# Nanobody variants against a Bacillaceae post-transcriptional regulator

The surface covered by this nanobody lay mostly on the helices of a post-transcriptional regulator from Bacillaceae, and it mixed aromatic, aliphatic and charged side chains. All structures and binding outcomes here were computed, and none was measured.

Target sequence: MDREQLMPALQSKVDELKLLGYEQATIEDVWNCLMMKKWKKNKEEKRLFELVNDVLSLRASDYMAYIVTKEQKHDRWFTEEGFSELEQLF

Starting nanobody: QLQLVESGGGLVQAGGSMRLSCAASGFIDDIPVGWHRQAPGKQRELVAKIYKVRSSYDDSVKGRFTISRDNTKNTVYLQMNSLKVEDTAVYYCAAILYSYDGDIDYWGQGTQVTVSS

The two are predicted to dock like this:
């Protein structure tokens, strides 16, 4: 996976999200959102321009849904009980 | 798809030390990562896990193994000290990626650790 080759597109998406009011947007969050939304399967079959298009076409609504889920998971997994529950997911 | 590649395994004498590395193709700062092992004839078991600043260990390795993360290299390590023959196994790195519609776990191919007496 060529994170470095996608960095300009990822930065462009982060800049777009910040302009839309998501001031805390980060490269990592955009990347993980894409991994979950668009790149679960068959990413290795895509050419670079297809991956760039996936980055640039990511909807702000999908990004925000991912952030809400991340915050809920963080809140749960940061507790002693939630961190222990991770064993069942592995 | 997140790719995880383990390295650092090999042959070591009992009492020795070894460090395993799990290099990720994506960002792993905000997702849980765990090391598992599977000895011959046994089921795979979680050895250690890390999420943010929290880490935990199976009782059989507590005090001997340390899990750590280097976010600048997208790599998780397992430092194994005071190795025992019982630690002989294939060691796997795994990560959990989450979203509003489900979690997905990713696994590496494994690296063999053999502890001889």
């Amino acid at each position: 996976m060529d994170r470095e080759q996608l960095m300009p597109a990822l930065q462009s998406k982060v800049d777009e999200l910040k302009l839309l009011g998501y001031e805390q947007a980060t490269i990592e969050d955009v990347w993980n959102c894409l991994m979950m939304k668009k790149w679960k399967k068959n990413k290795e079959e895509k050419r670079l321009f297809e991956l760039v298009n996936d980055v640039l076409s990511l909807r702000a609504s999908d990004y925000m849904a991912y952030i809400v889920t991340k915050e809920q998971k963080h809140d749960r997994w940061f507790t002693e009980e939630g961190f222990s529950e991770l064993e069942q997911l592995f | 798809q997140l790719q995880l590649v383990e390295s650092g395994g090999g042959l070591v004498q009992a009492g020795g030390s070894m460090r395993l590395s799990c290099a990720a193709s994506g960002f792993i700062d905000d997702i849980p990562v765990g090391w598992h092992r599977q000895a011959p004839g046994k089921q795979r078991e979680l050895v250690a896990k890390i999420y943010k600043v929290r880490s935990s260990y199976d009782d059989s390795v507590k005090g001997r193994f340390t899990i750590s993360r280097d976010n600048t290299k997208n790599t998780v390590y397992l430092q194994m000290n005071s190795l025992k023959v019982e630690d002989t196994a294939v060691y796997y790195c795994a990560a959990i990626l989450y979203s509003y519609d489900g979690d997905i776990d990713y696994w590496g191919q494994g690296t063999q650790v053999t502890v001889s007496s």

Each variant was compared with the template, the best design up to that point. Substitutions always belong to the binder, and target residues are identified as such. Numbering runs sequentially along each chain, without an antibody scheme.

## 1. R54Y/Y106L

R54 in CDR2 became tyrosine and Y106 in CDR3 became leucine. Their original contacts were unknown, since the starting design could not be placed reliably on the target. The predicted verdict was a loss. The variant also lacked a dependable pose, so no contact explained the result.

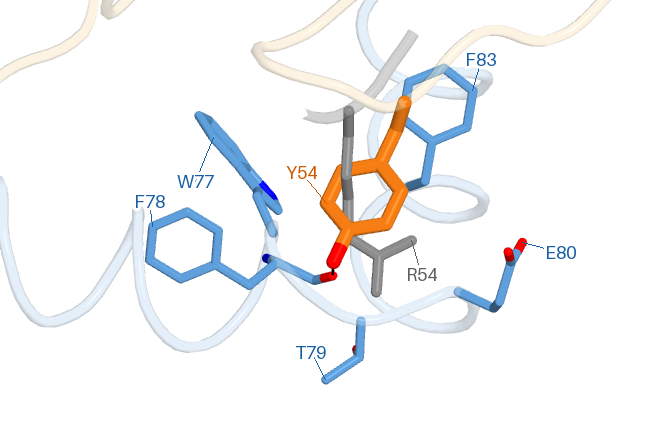
R54Y beside target W77, F78 and F83, with the old side chain gray, the new one orange and target residues blue. The close-ups each come from a single predicted structure, whose polar contacts are dashed; only those that persist from model to model count as bonds in the text.

## 2. K52A/R54F

Two positive CDR2 residues, neither with known partners, became alanine and phenylalanine. Introduced into the starting design, the pair was roughly neutral for predicted binding. Placement remained uncertain, which left little to learn about either charge, and the template stayed as it was.

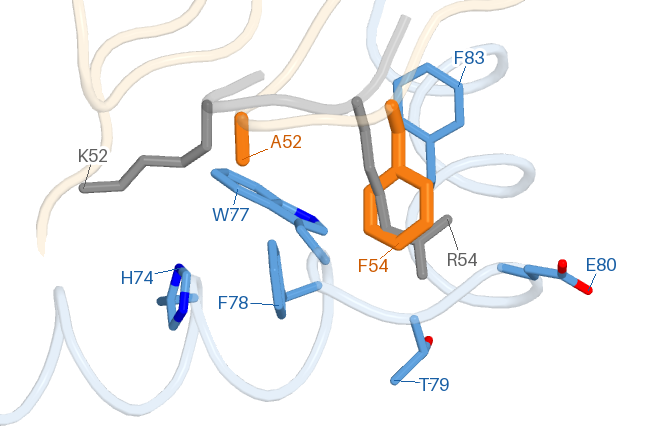
K52A/R54F with target H74, W77, F78 and F83.

## 3. F27S/S55T/S99G

CDR1 lost an aromatic ring, CDR2 gained a methyl group and CDR3 gained a glycine, all at positions without assignable contacts. Together they strengthened the predicted interaction, and the variant became the template.

A credible pose now emerged. S27 had no stable partner, T55 brushed target F83, and G99 brushed target M36. Glycine may have let CDR3 bend into a better fit, but these faint contacts did not explain the gain or single out a substitution.

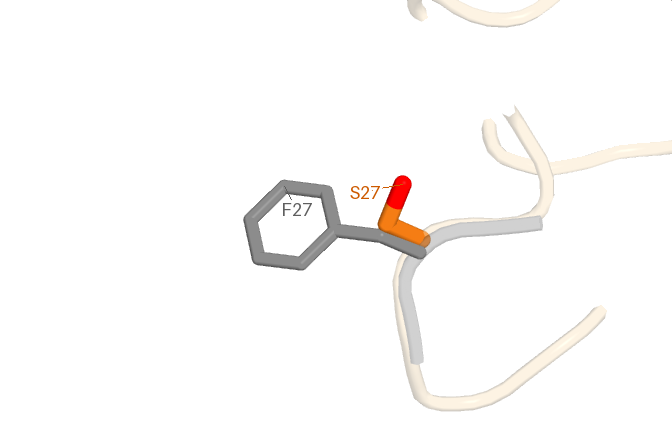
F27S, with the old binder laid onto the new pose and no target residue near enough to draw.

## 4. K52P/L97F

Proline replaced K52 in CDR2, which had rested against target F78, and phenylalanine replaced L97 in CDR3, which had grazed target W77. Modelled binding fell far short of the template's, and no reliable pose remained. Proline may have distorted CDR2, or the larger ring may have crowded CDR3.

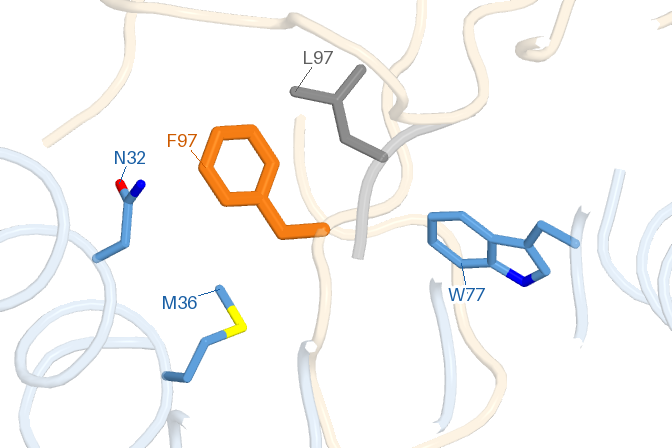
L97F with target N32, M36 and W77.

## 5. Y51V/I96F/Y98M

In CDR2, Y51 had hydrogen-bonded to the backbone of target H74 and lain against target W77, F78 and F83. In CDR3, I96 had contacted target W77, L89 and F90, while Y98 met target M36, Y66, T69, K70 and K73.

Next to the template, this variant was predicted to bind far worse, and its placement became uncertain. Losing two well-packed tyrosine rings was a plausible cause, although the added bulk at position 96 could have contributed.

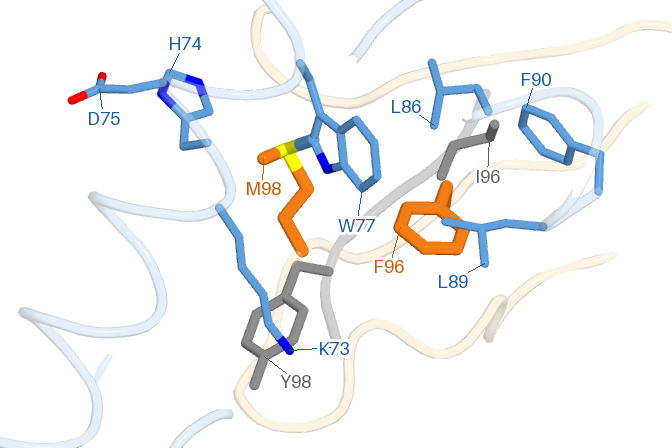
I96F and Y98M with target K73, W77, L89 and F90.

## 6. D29S/Y51A/Y98P

The same two tyrosines became alanine and proline, while D29 in CDR1, which had no consistent partner, became serine. The computed verdict was a large loss, with no trustworthy pose. Neither tyrosine replacement could supply a broad aromatic face, and proline may also have constrained the CDR3 backbone.

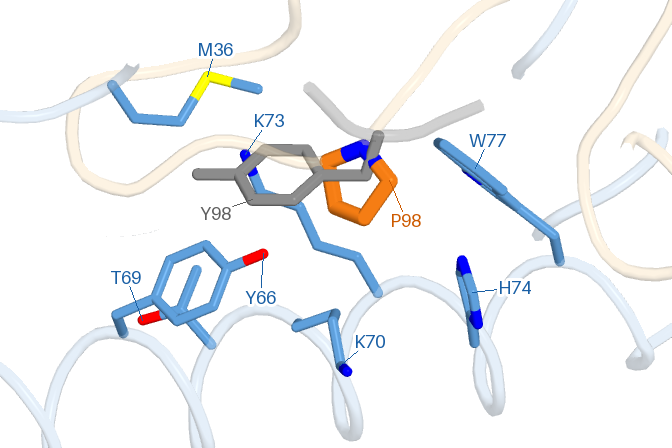
Y98P with target M36, Y66, K70 and K73.

## 7. D29S/Y100P/D105L

D29 in CDR1 and D105 in CDR3, both without steady contacts, lost their charges. Proline replaced Y100 in CDR3, which had leaned on target M35 and M36. The set was a large improvement for predicted binding and was carried forward.

S29 hydrogen-bonded to target E28, P100 settled against target A65 and Y66, and L105 met target F90. Binder S27 also bonded to target E28, and binder Q1 formed a backbone hydrogen bond with target W39. In exchange, binder I96 left target W77, while binder D30 left target H74 and approached the like charge of target E28.

Leucine probably suited the phenyl ring better than aspartate, serine avoided an acid facing an acid, and proline may have stiffened the loop. Their shares could not be separated.

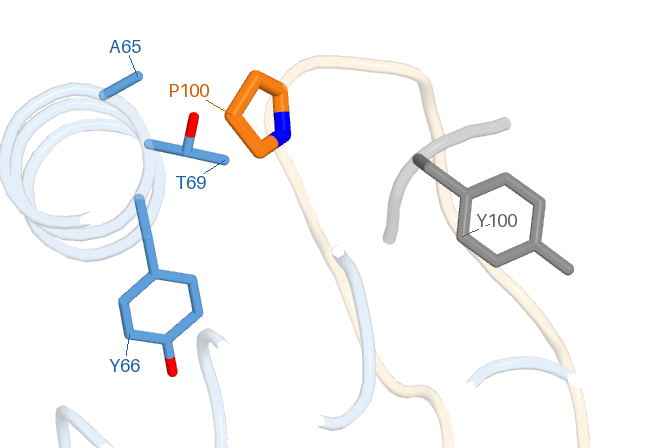
Y100P with target A65, Y66 and T69, the old binder laid onto the new pose.

## 8. A95L/P100E/D101E

Within CDR3, A95 had only skimmed target F90, P100 had packed against target A65 and Y66, and D101 had just reached target K40. The substitutions greatly weakened the modelled interaction and left the pose unresolved. Glutamate may have forfeited proline's rigidity and nonpolar fit, or leucine may have overfilled the loop's base.

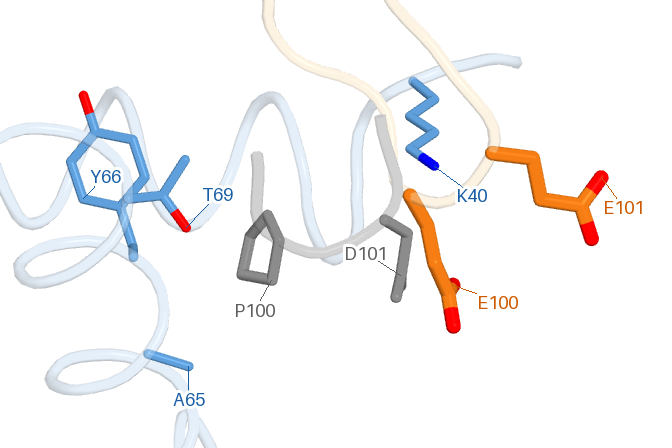
P100E and D101E with target K40, A65 and Y66, the variant laid onto the template's pose.

## 9. R54V/G99Y/L105I

R54 in CDR2 had bonded to the backbone of target F78 and stretched along target F78 and F83. In CDR3, G99 had lightly touched target M36 and T69, and L105 had rested on target F90.

In predicted binding, the variant greatly underperformed the template, and it could not be positioned reliably. Valine lacked arginine's reach and side-chain hydrogen bonding, while tyrosine may not have fitted where glycine had.

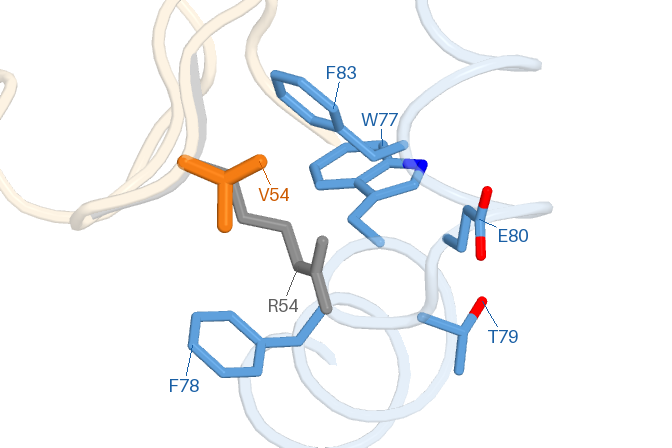
R54V with target W77, F78 and F83, the variant laid onto the template's pose.

## 10. G34M/I96Y

Larger side chains replaced G34 in CDR1, which had grazed target F90, and I96 in CDR3, which had sat against target L89 and F90. Compared with the template, the variant was expected to bind much less well.

M34 found no steady partner, and Y96 lay against target K73, H74 and W77 instead. Binder W107 reached target F90, but hydrogen bonds to target W39 and H74 disappeared. The extra bulk probably disturbed the wider fit.

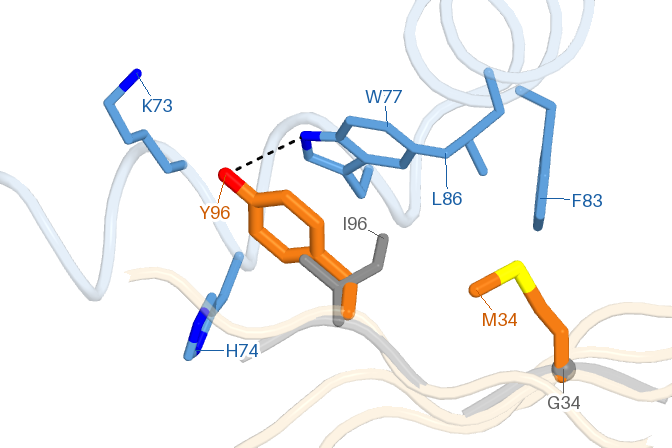
G34M/I96Y with target K73, H74 and W77, the old binder laid onto the new pose.

## 11. S27F/S29H

Both CDR1 serines had hydrogen-bonded to target E28, and S27 had also packed against it. Position 27 returned to phenylalanine, and position 29 became histidine. The predicted verdict was a gain, making this the template.

F27 nestled against target R3, I27, E28 and W31, and H29 held target E28 through a backbone hydrogen bond. Further backbone bonds joined binder S25 and G26 to target R3, and binder D30 to target E28. The ring probably helped seat CDR1, which suggested that variant 3 need not have owed its gain to F27S.

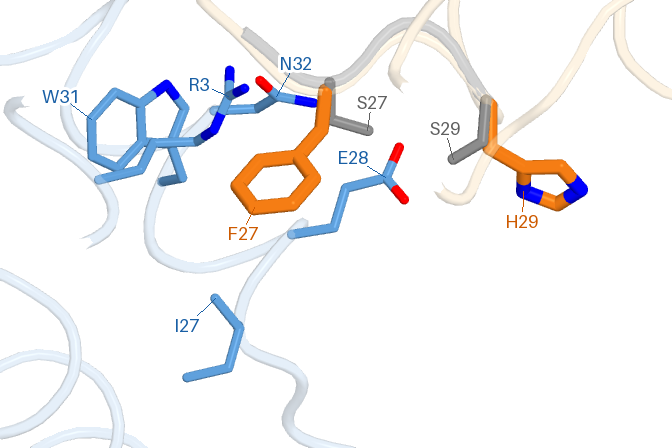
S27F/S29H with target R3, I27, E28 and W31.

## 12. L97I/G99E/G102R

In CDR3, L97 had lain across target N32, M35 and M36. Both glycines had brushed target M36, with G99 also reaching target T69. These substitutions were a major setback for computed binding.

I97 and R102 made no lasting contact, and E99 scarcely reached target N32. Some packing appeared elsewhere, but framework hydrogen bonds to target R3, W39 and E44 were lost. Isoleucine's branching near the backbone, or the loss of two glycines, may have reshaped the loop.

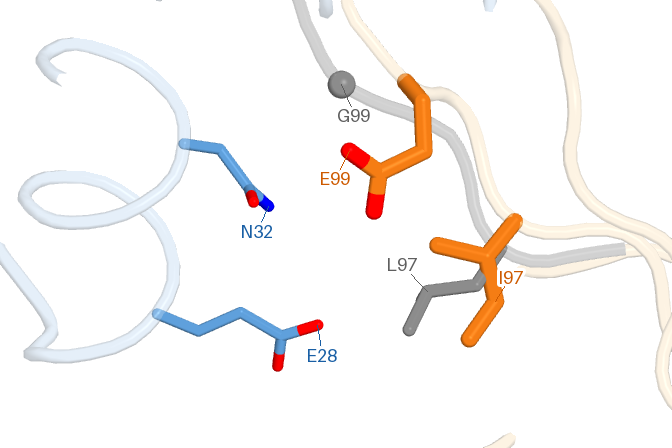
L97I and G99E with target E28 and N32, the old binder laid onto the new pose.

## 13. G26A/Y98N/D103N

G26 in CDR1 had made a backbone hydrogen bond to target R3. In CDR3, Y98 had contacted target Y66, K70, K73 and W77, and D103 had formed a salt bridge with target K73. The changes sharply weakened the predicted interaction.

A26 only grazed target R3, W31 and N32, and CDR1 lost backbone bonds to target E28 while forming others nearby. N98 retained only target K73 and W77, and N103 skimmed target K73 and L89. Reduced aromatic packing, the missing charge pair and the rearranged CDR1 were all plausible causes.

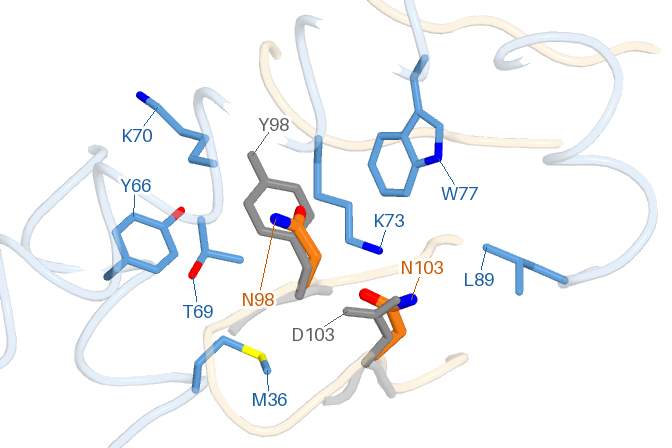
Y98N and D103N with target Y66, K70, K73 and W77.

## 14. I96A/L105F

Both CDR3 residues had pressed on target F90, with I96 also meeting target L89. The variant's modelled binding trailed the template's by a wide margin.

A96 lost steady contact, and although F105 covered target L89 and F90, the pose shifted and hydrogen bonds to target R3, W39 and E44 broke. A larger residue at one position apparently could not make up for a smaller one at the other.

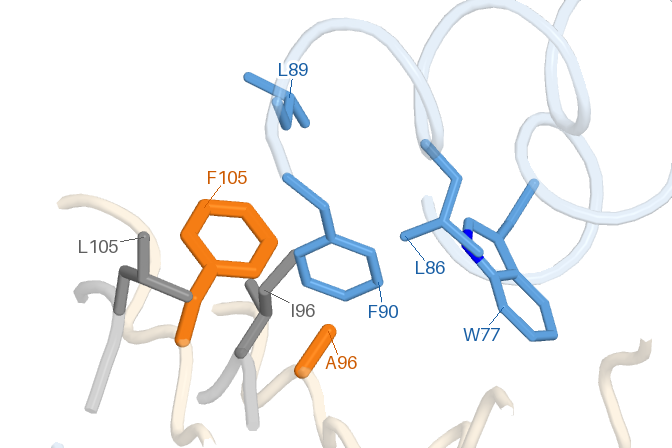
I96A/L105F with target W77, L86, L89 and F90.

## 15. V33M/G99V

V33 in CDR1 had made glancing contact with target F90, as had G99 in CDR3 with target M36 and T69. Beside the template, this variant was predicted to bind far more weakly.

M33 still hardly touched target F90, while V99 packed against target M36. Binder Y51 and K52 lost their hydrogen bonds to target H74. The added bulk may have gained local packing at the cost of displacing CDR2.

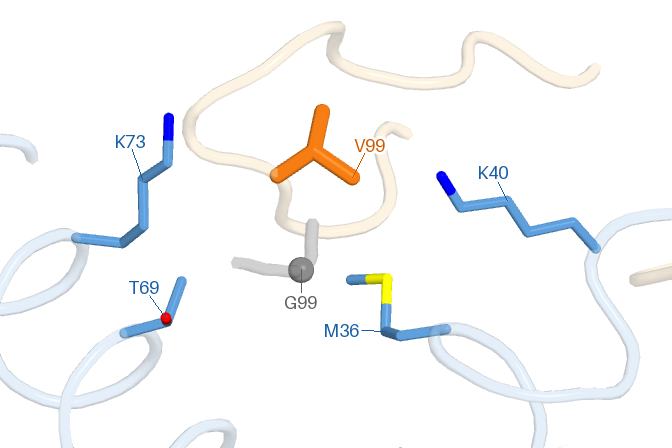
G99V with target M36, K40, T69 and K73.

## 16. G34I/R54N

G34 in CDR1 had just reached target F90, while R54 in CDR2 had bonded to the backbone of target F78 and packed along target F78 and F83. The computed verdict was a heavy loss.

I34 contacted target W77, L86 and F90, but N54 kept only its packing with target F78, and framework bonds to target W39 and E44 vanished. Asparagine was probably too short to stand in for arginine, and isoleucine may have acted as a wedge.

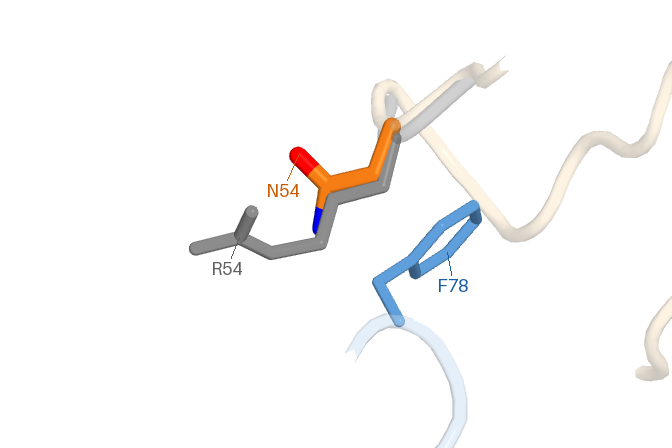
R54N with target F78, the old binder laid onto the new pose.

## 17. L97T/Y98W/G99E

Along CDR3, L97 had covered target N32, M35 and M36, Y98 had met target Y66, K70, K73 and W77, and G99 had grazed target M36 and T69. Replacing all three was a severe setback for predicted binding.

W98 added packing with target M36 and T69, and E99 formed a salt bridge with target K40. However, T97 merely brushed target M36, and framework bonds to target R3, W39 and E44 were lost. Those losses seemed to outweigh the new contacts.

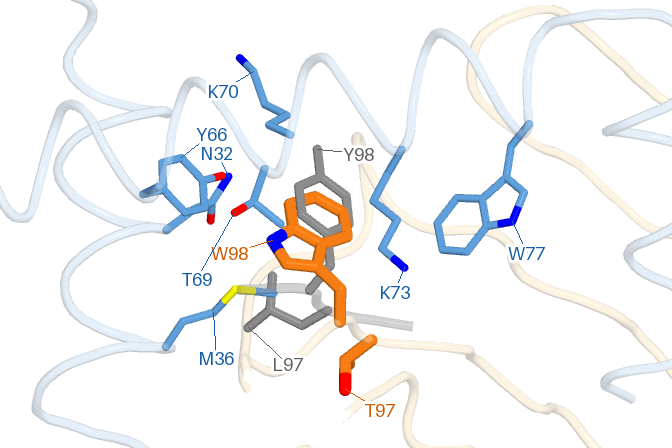
L97T and Y98W with target N32, M36, Y66, K73 and W77.

## The resulting design and what the target wants

The best design was variant 11, which inherited from variants 3 and 7 and ranked far above the start in predicted binding. Its net substitutions were D29H/S55T/S99G/Y100P/D105L.

Final sequence: QLQLVESGGGLVQAGGSMRLSCAASGFIHDIPVGWHRQAPGKQRELVAKIYKVRTSYDDSVKGRFTISRDNTKNTVYLQMNSLKVEDTAVYYCAAILYGPDGDILYWGQGTQVTVSS

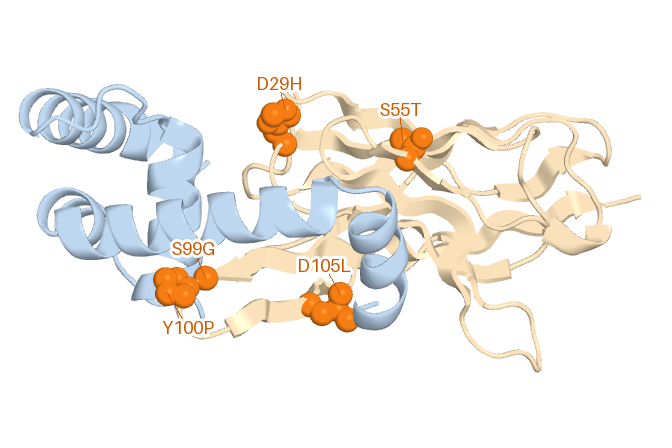
The final complex, with the target pale blue, the binder pale orange and side chains that differ from the start as orange spheres.

Because every variant combined substitutions, preferences at single positions remained inferences. In CDR3, the predictions favored aliphatic I96 and L105 around target F90, L97 on target M35 and M36, and compact P100 against target A65 and Y66. They also favored aromatic Y98 among target Y66, K70, K73 and W77, with acidic D103 paired to target K73.

In CDR2, the preferred arrangement placed aromatic Y51 and long, hydrogen-bonding K52 and R54 along the patch formed by target H74, W77, F78 and F83. In CDR1, it placed aromatic F27 by target I27 and W31, with a non-acidic residue at position 29 facing target E28.

The predictions disfavored variants that enlarged binder G34 or G99, resized I96, or replaced Y51, L97 or Y98. Above all, they disfavored extra local packing that came at the expense of hydrogen bonds to target R3, W39, E44 and H74.